A methionine flanked by isoleucines and a phenylalanine marks the middle of this largely hydrophobic site on a GNAT-family acetyltransferase from Flavobacteriaceae.

Target sequence: MVRAKHEHKQLVVDILSKSFEKNMSVNFVVNGDTDKIPKLIAYCFDVGIEQGAVFVSDDQNAAAIILFPEKKNTTIKSIIRDMSLAFNVISIGRVLTVMRREKLIKSKQPQSPFIHLWYIGVYPEKTRKGVGSNLLNEVIQFCDTQAKDIYLETSNERNINFYLKHGFVHFDSIKEGLPYDLMLFMRNKLDVL

Starting minibinder: SIEEEYEEAMEELKFAYMIAKRAIDRSGMNREKKRKAKKNLDEVMEIFYERAKEAFEKEEKKQ

This is the structural model for those sequences.
Amino acid sequence: MVRAKHEHKQLVVDILSKSFEKNMSVNFVVNGDTDKIPKLIAYCFDVGIEQGAVFVSDDQNAAAIILFPEKKNTTIKSIIRDMSLAFNVISIGRVLTVMRREKLIKSKQPQSPFIHLWYIGVYPEKTRKGVGSNLLNEVIQFCDTQAKDIYLETSNERNINFYLKHGFVHFDSIKEGLPYDLMLFMRNKLDVL
Amino acid sequence: SIEEEYEEAMEELKFAYMIAKRAIDRSGMNREKKRKAKKNLDEVMEIFYERAKEAFEKEEKKQ
């Protein structure tokens, strides 16, 4: 895999927008307006570059965004980015609804240090060919060099076995307060250091 | 400067508020739905005003 830079933004946006087109968590944010998904992913890309890392598979068919929660930094520039998301992607009438979801999810996240696997996706026509598993393995290897657990949440039941095969454990779910079920997964770090 | 960034954020908030309020006023919603939409808009704007002020104060202290 390659660690993405700003030059990879359009490629990552294209991969993840297509991968997440029918995703319930993403469609909750855009209120089912799939034309807004690329703008949402562009926002997430920028956050990932600043507060995490972005990766592209060697064949350029898969991408991942991870966050380092300890690198979260609320600046005036990050507030401007959040305003643009709120007004141009979410719509003002739904901002408080989306914020309630984020607060609920945050309340269930682990208390211990973790890396947040925020997005991982493959072009739809390239699924089930090992591309996603290979990228996830490489991301896990990167996270292991950081000596941190990996946390993710997913609304996609098709991905449960995918994460289980890679050492993730389902530790909680959010079944109330959302129009869909959200599953919370953790992979414990390797104590190889 | 941090002051210039803060002023820009506040101008963008003011512009976004004006656009959103105008869209509510020009909508086909009844009077009660318009009133609720404006209350929601005011609450969202207050959140962003407070976050921008807090970010400015934090960055100002780093100077």
């Amino acid at each position: 895999m390659v660690r993405a830079k700003h030059e990879h933004k359009q490629l990552v946006v294209d991969i993840l927008s297509k991968s997440f087109e029918k995703n319930m968590s993403v469609n909750f944010v855009v209120n089912g307006d799939t034309d807004k998904i690329p703008k949402l992913i562009a926002y997430c890309f920028d956050v990932g570059i600043e507060q995490g890392a972005v990766f592209v598979s060697d064949d350029q068919n898969a991408a991942a965004i991870i966050l380092f929660p300890e690198k979260k930094n609320t600046t005036i520039k990050s507030i401007i980015r959040d305003m643009s998301l709120a007004f141009n992607v979410i719509s003002i009438g739904r901002v408080l609804t989306v914020m309630r979801r984020e607060k609920l999810i945050k309340s269930k996240q682990p208390q211990s240090p973790f890396i947040h696997l925020w997005y991982i996706g493959v072009y739809p026509e390239k699924t089930r060919k090992g591309v996603g598993s290979n990228l996830l393995n490489e991301v896990i290897q990167f996270c292991d060099t950081q000596a941190k657990d990996i946390y993710l949440e997913t609304s996609n039941e098709r991905n449960i076995n995918f994460y289980l095969k890679h050492g993730f454990v389902h530790f909680d779910s959010i079944k109330e307060g959302l129009p869909y079920d959200l599953m919370l997964f953790m992979r414990n770090k390797l104590d190889v250091l | 400067s941090i002051e210039e960034e803060y002023e820009e954020a506040m101008e963008e908030l003011k512009f976004a508020y004006m656009i959103a309020k105008r869209a509510i006023d020009r909508s086909g919603m009844n009077r009660e739905k318009k009133r609720k939409a404006k209350k929601n808009l005011d609450e969202v704007m207050e959140i962003f005003y407070e976050r921008a002020k807090e970010a400015f104060e934090k960055e100002e202290k780093k100077q």

The 63-residue binder lays two helices across that methionine, Met83, and its neighbors between target positions 74 and 99. All structures here are modeled, and each verdict on binding is a computed prediction rather than a measurement. Each mutant is compared with the baseline, the best design so far.

## Mutant 1: positions 44, 45, 48, 55

With methionine in place of Val44, phenylalanine in place of Met45 and histidine in place of both Phe48 and Ala55, predicted binding is much weaker. In the baseline, Val44 meets target Ile92, Val95 and Leu96, while Phe48 covers Asp82, Met83 and Ala86. The mutant cannot be placed reliably. Polar histidines may suit this surface poorly, but no single mutation can be blamed.

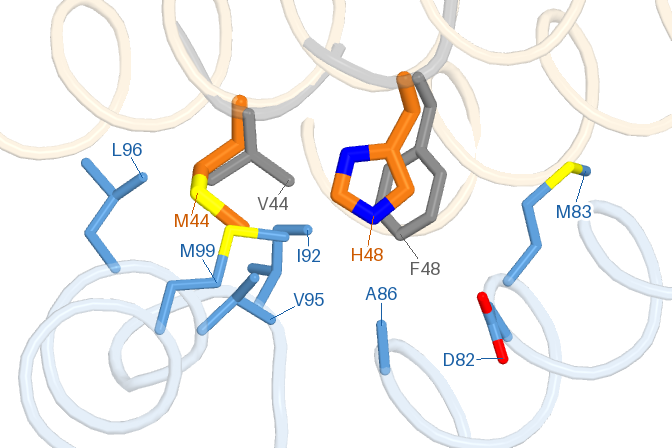
Histidine in place of Phe48 and methionine in place of Val44, overlaid on the baseline pose near target Met83 and Val95, with old side chains gray, new ones orange and target residues blue. Dashes in these pictures mark polar contacts in a single prediction; the text counts only contacts that most of the models share.

## Mutant 2: position 9

Glycine in place of Ala9 is predicted to be advantageous. The alanine rests on target Ile80, which glycine only grazes. Binder Glu12 and Leu13 now reach Ile80 and Ala16 reaches Met83, although Glu5, Ala55 and Phe56 loosen from target Ile76. Removing the methyl may let the first helix settle closer to the center of the site. Gly9 enters the baseline.

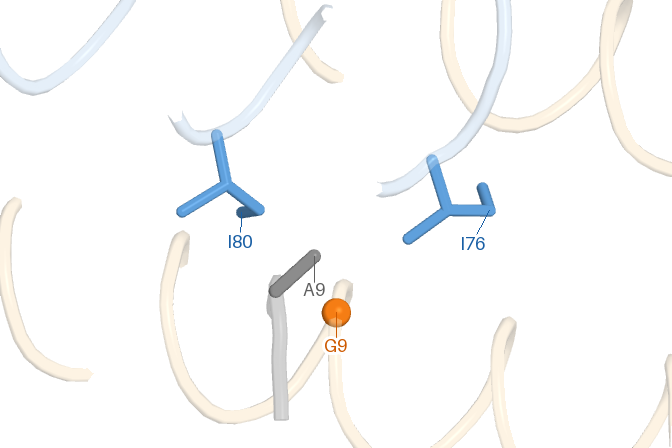
Glycine in place of Ala9, beside target Ile76 and Ile80.

## Mutant 3: positions 5, 13, 17, 45

Arginine in place of both Glu5 and Met45, isoleucine in place of Leu13 and phenylalanine in place of Tyr17 give a design predicted to bind far worse. Phe17 gains packing against target Met83, Phe87 and Ile92, but position 13 loses Ile80 and position 45 loses Phe87. Those hydrophobic losses may outweigh the gain.

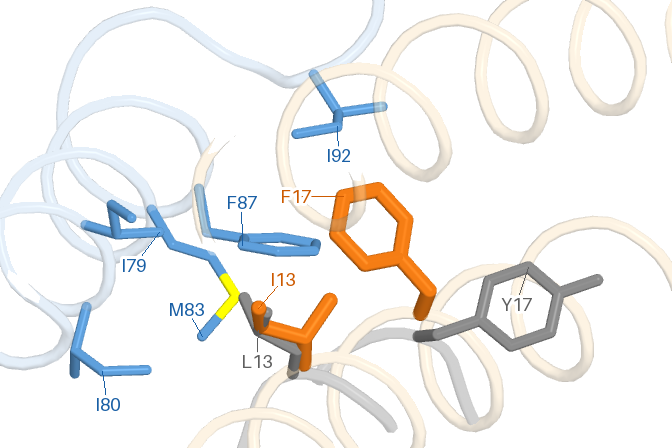
Isoleucine in place of Leu13 and phenylalanine in place of Tyr17, with target Ile80, Met83, Phe87 and Ile92.

## Mutant 4: position 41

Lysine in place of Leu41 is predicted to destabilize the complex severely. The leucine lies against target Ile92, and with lysine no dependable binding arrangement emerges. The likely cost is bringing a charge into a hydrocarbon contact.

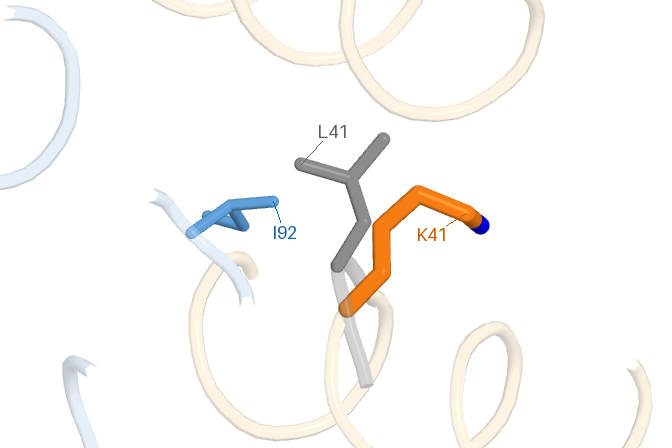
Lysine in place of Leu41, next to target Ile92.

## Mutant 5: position 55

Valine in place of Ala55 makes predicted binding stronger. Alanine meets only target Thr75, whereas valine spans Thr74, Thr75 and Ile76, and binder Phe48 picks up target Ile79. Two extra methyl groups appear to fill spare room at this end of the site. Val55 joins Gly9 in the baseline.

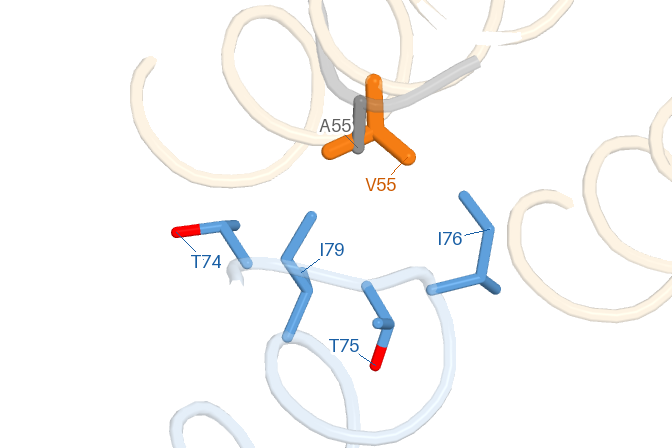
Valine in place of Ala55, with target Thr74, Thr75, Ile76 and Ile79.

## Mutant 6: position 16

Proline in place of Ala16 is far inferior by the score. Both residues touch target Met83 and Phe87, and binder Met45 gains Met83, but Leu13 loses target Ile80 and Glu43 loses Leu96. Proline lacks the amide hydrogen needed in mid-helix, so backbone strain is a plausible cause.

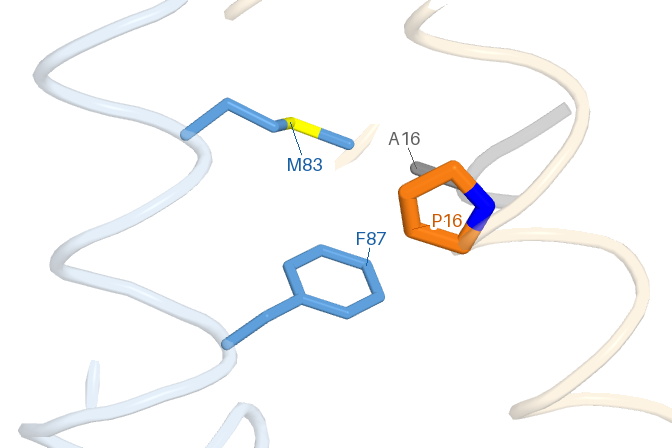
Proline in place of Ala16, facing target Met83 and Phe87.

## Mutant 7: position 51

Leucine in place of Arg51 is predicted to be highly damaging. Either side chain sits against target Ile79, so the contacts leave the drop unexplained.

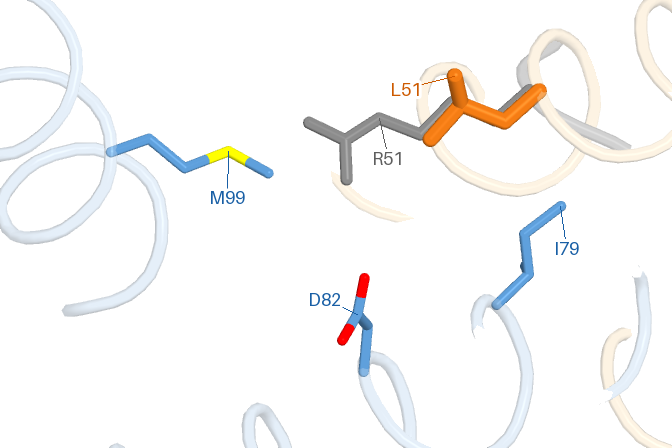
Leucine in place of Arg51, near target Ile79, Asp82 and Met99.

## Mutant 8: position 51 again

Alanine in place of Arg51 is predicted to be tolerated, scoring about level with the baseline, which keeps arginine. Alanine also reaches target Ile79. Neither arginine's length nor its charge seems essential, so leucine's trouble may lie in its branched bulk.

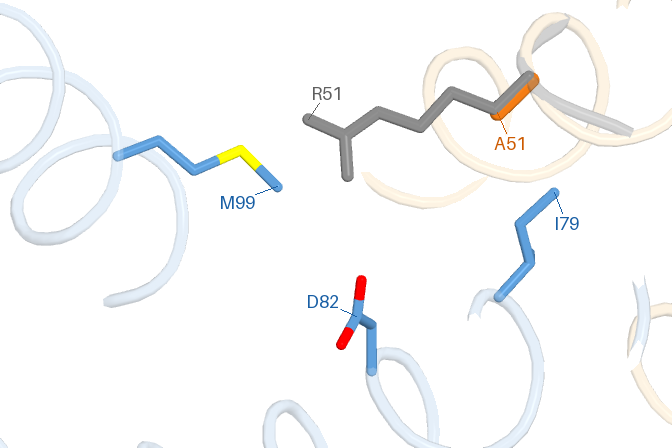
Alanine in place of Arg51, near target Ile79, Asp82 and Met99.

## Mutant 9: position 48

With leucine in place of Phe48, the design is predicted to bind much worse. The ring spans target Ile79, Asp82, Met83 and Ala86, while leucine retains only Ile79 and Met83. Binder Asn40 also loses its hydrogen bond to the backbone of target Ile92. Hydrophobicity alone appears insufficient here without a broad, flat face.

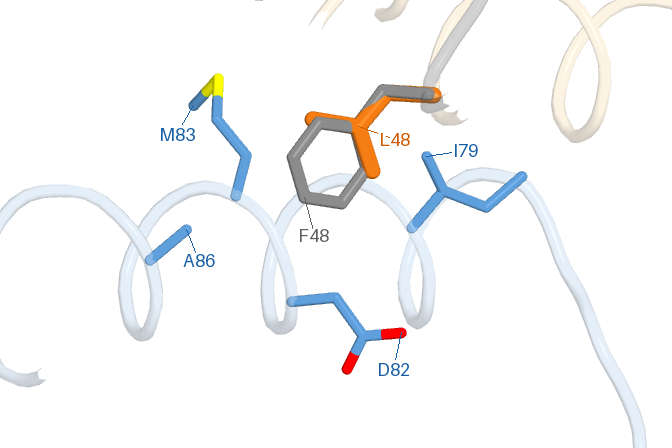
Leucine in place of Phe48, with target Ile79, Asp82, Met83 and Ala86.

## Mutant 10: positions 5, 12, 48, 52

Arginine in place of Glu5, lysine in place of Glu12, methionine in place of Phe48 and glycine in place of Ala52 leave predicted binding far weaker. In the baseline, Glu12 touches target Ile80 and Phe48 covers the center, but the mutant's placement is too uncertain to compare. Ring loss, two charge reversals and a more flexible helix could all contribute.

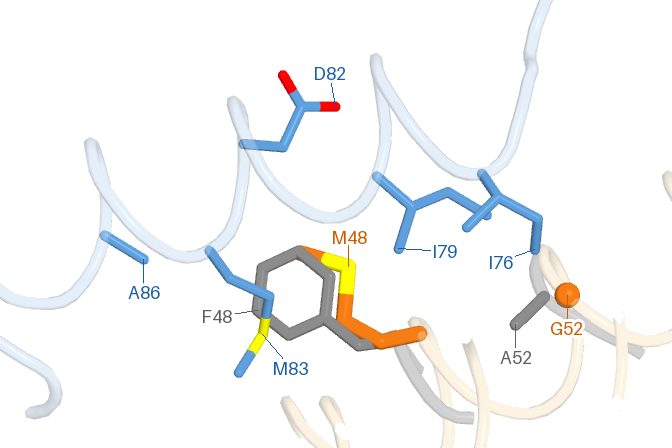
Methionine in place of Phe48 and glycine in place of Ala52, with target Ile76, Ile79 and Met83.

## Mutant 11: positions 13, 41, 44, 45

Together, methionine in place of Leu13, isoleucine in place of Leu41, glutamate in place of Val44 and glutamine in place of Met45 are predicted to be very damaging. All four original residues touch hydrophobic target side chains, and the mutant finds no convincing fit. Glutamate facing target Val95 and Leu96 is a reasonable suspect, though it is not tested alone.

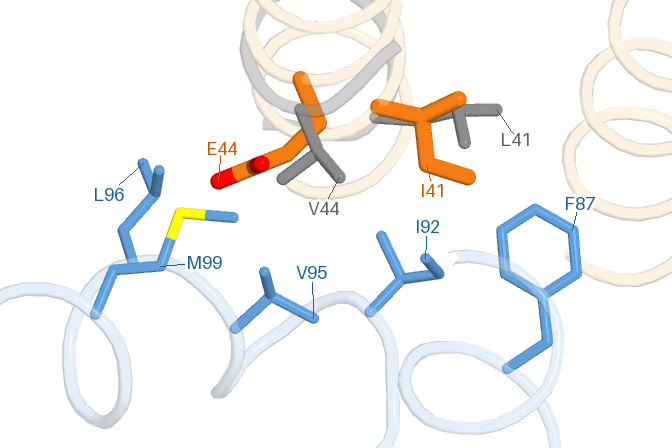
Glutamate in place of Val44 and isoleucine in place of Leu41, overlaid on the baseline pose near target Ile92, Val95 and Leu96.

## Mutant 12: positions 12, 20, 37, 52

Tyrosine in place of Glu12, threonine in place of Ala20 and leucine in place of both Ala37 and Ala52 are predicted to stabilize the complex. Tyr12 keeps glutamate's contact with target Ile80, adds Met83 and Ser84, and hydrogen-bonds to Asn88. Leu52 presses on target Ile76 and Ile79, which alanine hardly reaches. Position 20 shifts from target Phe87 to Ile92, and Leu37 just brushes Ile92 and Gly93.

Elsewhere, binder Glu5, Asn40 and Leu41 gain target Ile76, Leu96 and Phe87, respectively. Leu13 gives up Ile80, Ala16 gives up Met83, and Asn40 loses its hydrogen bond to Ile92. Larger side chains probably fill gaps along the interface, but the credit belongs to the set. All four mutations enter the baseline.

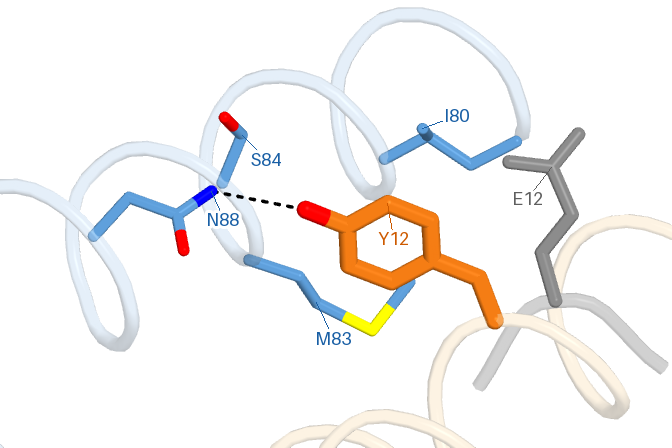
Tyrosine in place of Glu12, with target Ile80, Met83, Ser84 and Asn88.

## Mutant 13: position 48

Methionine in place of Phe48, now on its own, is inferior by the score. In this baseline the ring touches target Asp82, Met83, Ala86, Phe87 and Met99, of which methionine keeps only Met83. A new salt bridge from binder Arg51 to target Asp82 apparently cannot repay the lost packing.

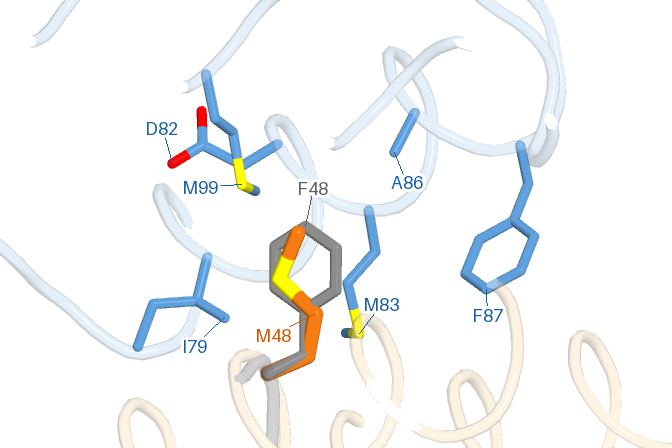
Methionine in place of Phe48, among target Asp82, Met83, Ala86, Phe87 and Met99.

## Mutant 14: positions 5, 24, 51, 52

Arginine in place of Glu5, leucine in place of Ile24, methionine in place of Arg51 and isoleucine in place of Leu52 are predicted to destabilize the complex greatly. Glu5, Arg51 and Leu52 together cover target Ile76 and Ile79 in the baseline. Disturbing that cluster may be the cause, but the mutant yields no trustworthy geometry to check.

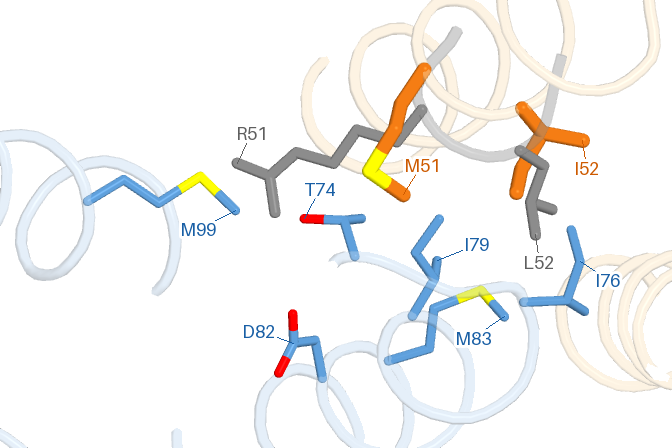
Methionine in place of Arg51 and isoleucine in place of Leu52, overlaid on the baseline pose near target Ile76 and Ile79.

## Mutant 15: position 40

Glutamine in place of Asn40 leaves predicted binding essentially unchanged. The longer amide keeps target Leu96, reaches Gly93 and hydrogen-bonds to its backbone. That bond may merely replace one with water. The baseline retains Asn40.

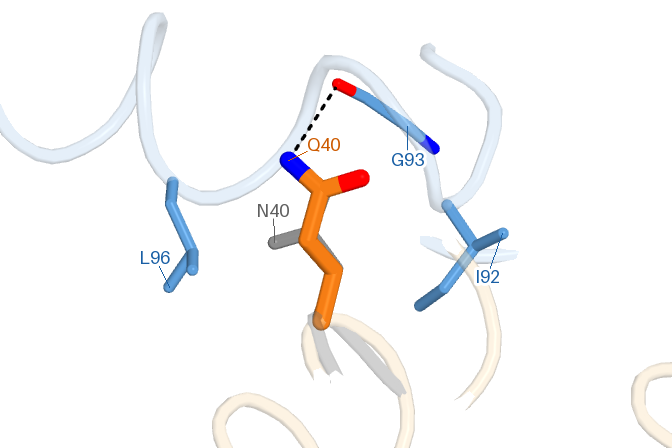
Glutamine in place of Asn40, beside target Ile92, Gly93 and Leu96.

## Mutant 16: position 56

Tyrosine in place of Phe56 is predicted to be tolerated, with no clear gain. Neither ring holds a lasting contact with the target, so the added hydroxyl probably has little to act on. Phe56 stays.

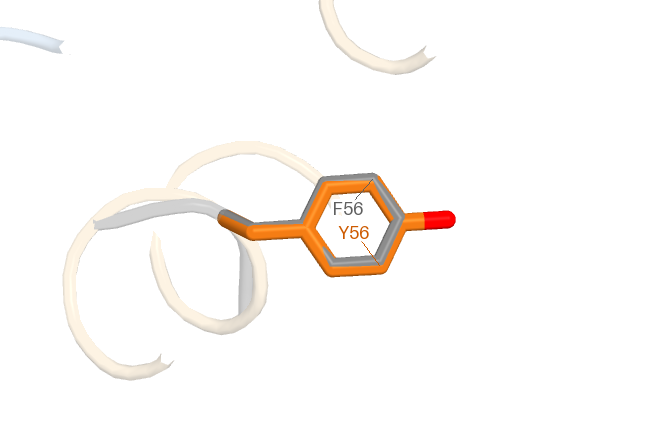
Tyrosine in place of Phe56, with no target residue near enough to draw.

## Mutant 17: positions 13, 43, 48, 52

With isoleucine in place of Leu13, tyrosine in place of Phe48 and alanine in place of both Glu43 and Leu52, predicted binding is much weaker. Positions 13 and 43 keep their partners and Tyr48 still packs broadly, but Ala52 scarcely reaches target Ile76 and Ile79. Binder Met45 gains target Phe87, while Tyr12 loses Met83, Ser84 and its bond to Asn88. The losses at positions 12 and 52 may explain the decline, leaving tyrosine's own effect at 48 unresolved.

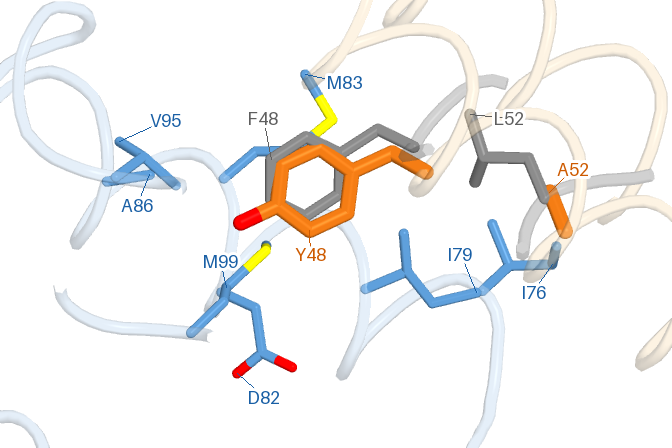
Tyrosine in place of Phe48 and alanine in place of Leu52, with target Ile76, Ile79, Met83 and Met99.

## What the predictions favor

Mutant 12 is the best overall, with a confidently modeled interface and far stronger predicted binding than the start. It carries Gly9, Tyr12, Thr20, Leu37, Leu52 and Val55.

Final sequence: SIEEEYEEGMEYLKFAYMITKRAIDRSGMNREKKRKLKKNLDEVMEIFYERLKEVFEKEEKKQ

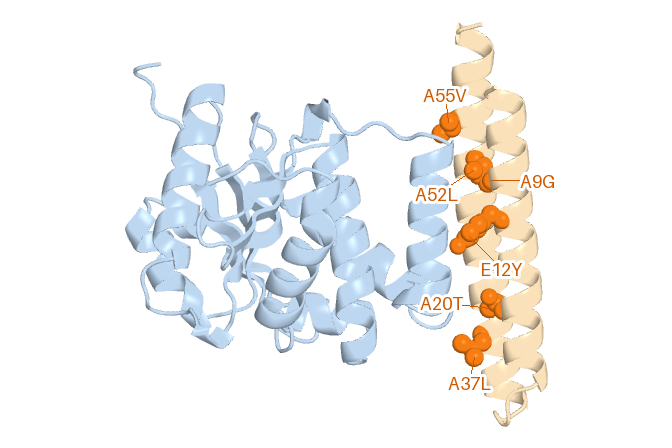
The final complex, with the target pale blue, the binder pale orange and side chains that differ from the start as orange spheres.

The predictions favor a hydrophobic stripe along the binder's second helix. Phenylalanine at 48 covers target Met83 and its neighbors. Leu41 and Val44 meet the patch around target Ile92, while Leu52 and Val55 cover the end around Ile76. On the first helix they favor glycine at 9 and, as part of a group of mutations, tyrosine at 12 reaching target Asn88.

They disfavor leucine or methionine at 48, lysine at 41, proline at 16 and leucine at 51. Combinations that put charged or polar residues at 44 or 45 also fare badly. An added hydrogen bond or salt bridge is no guarantee of stronger predicted binding, so close, well-shaped nonpolar packing comes first.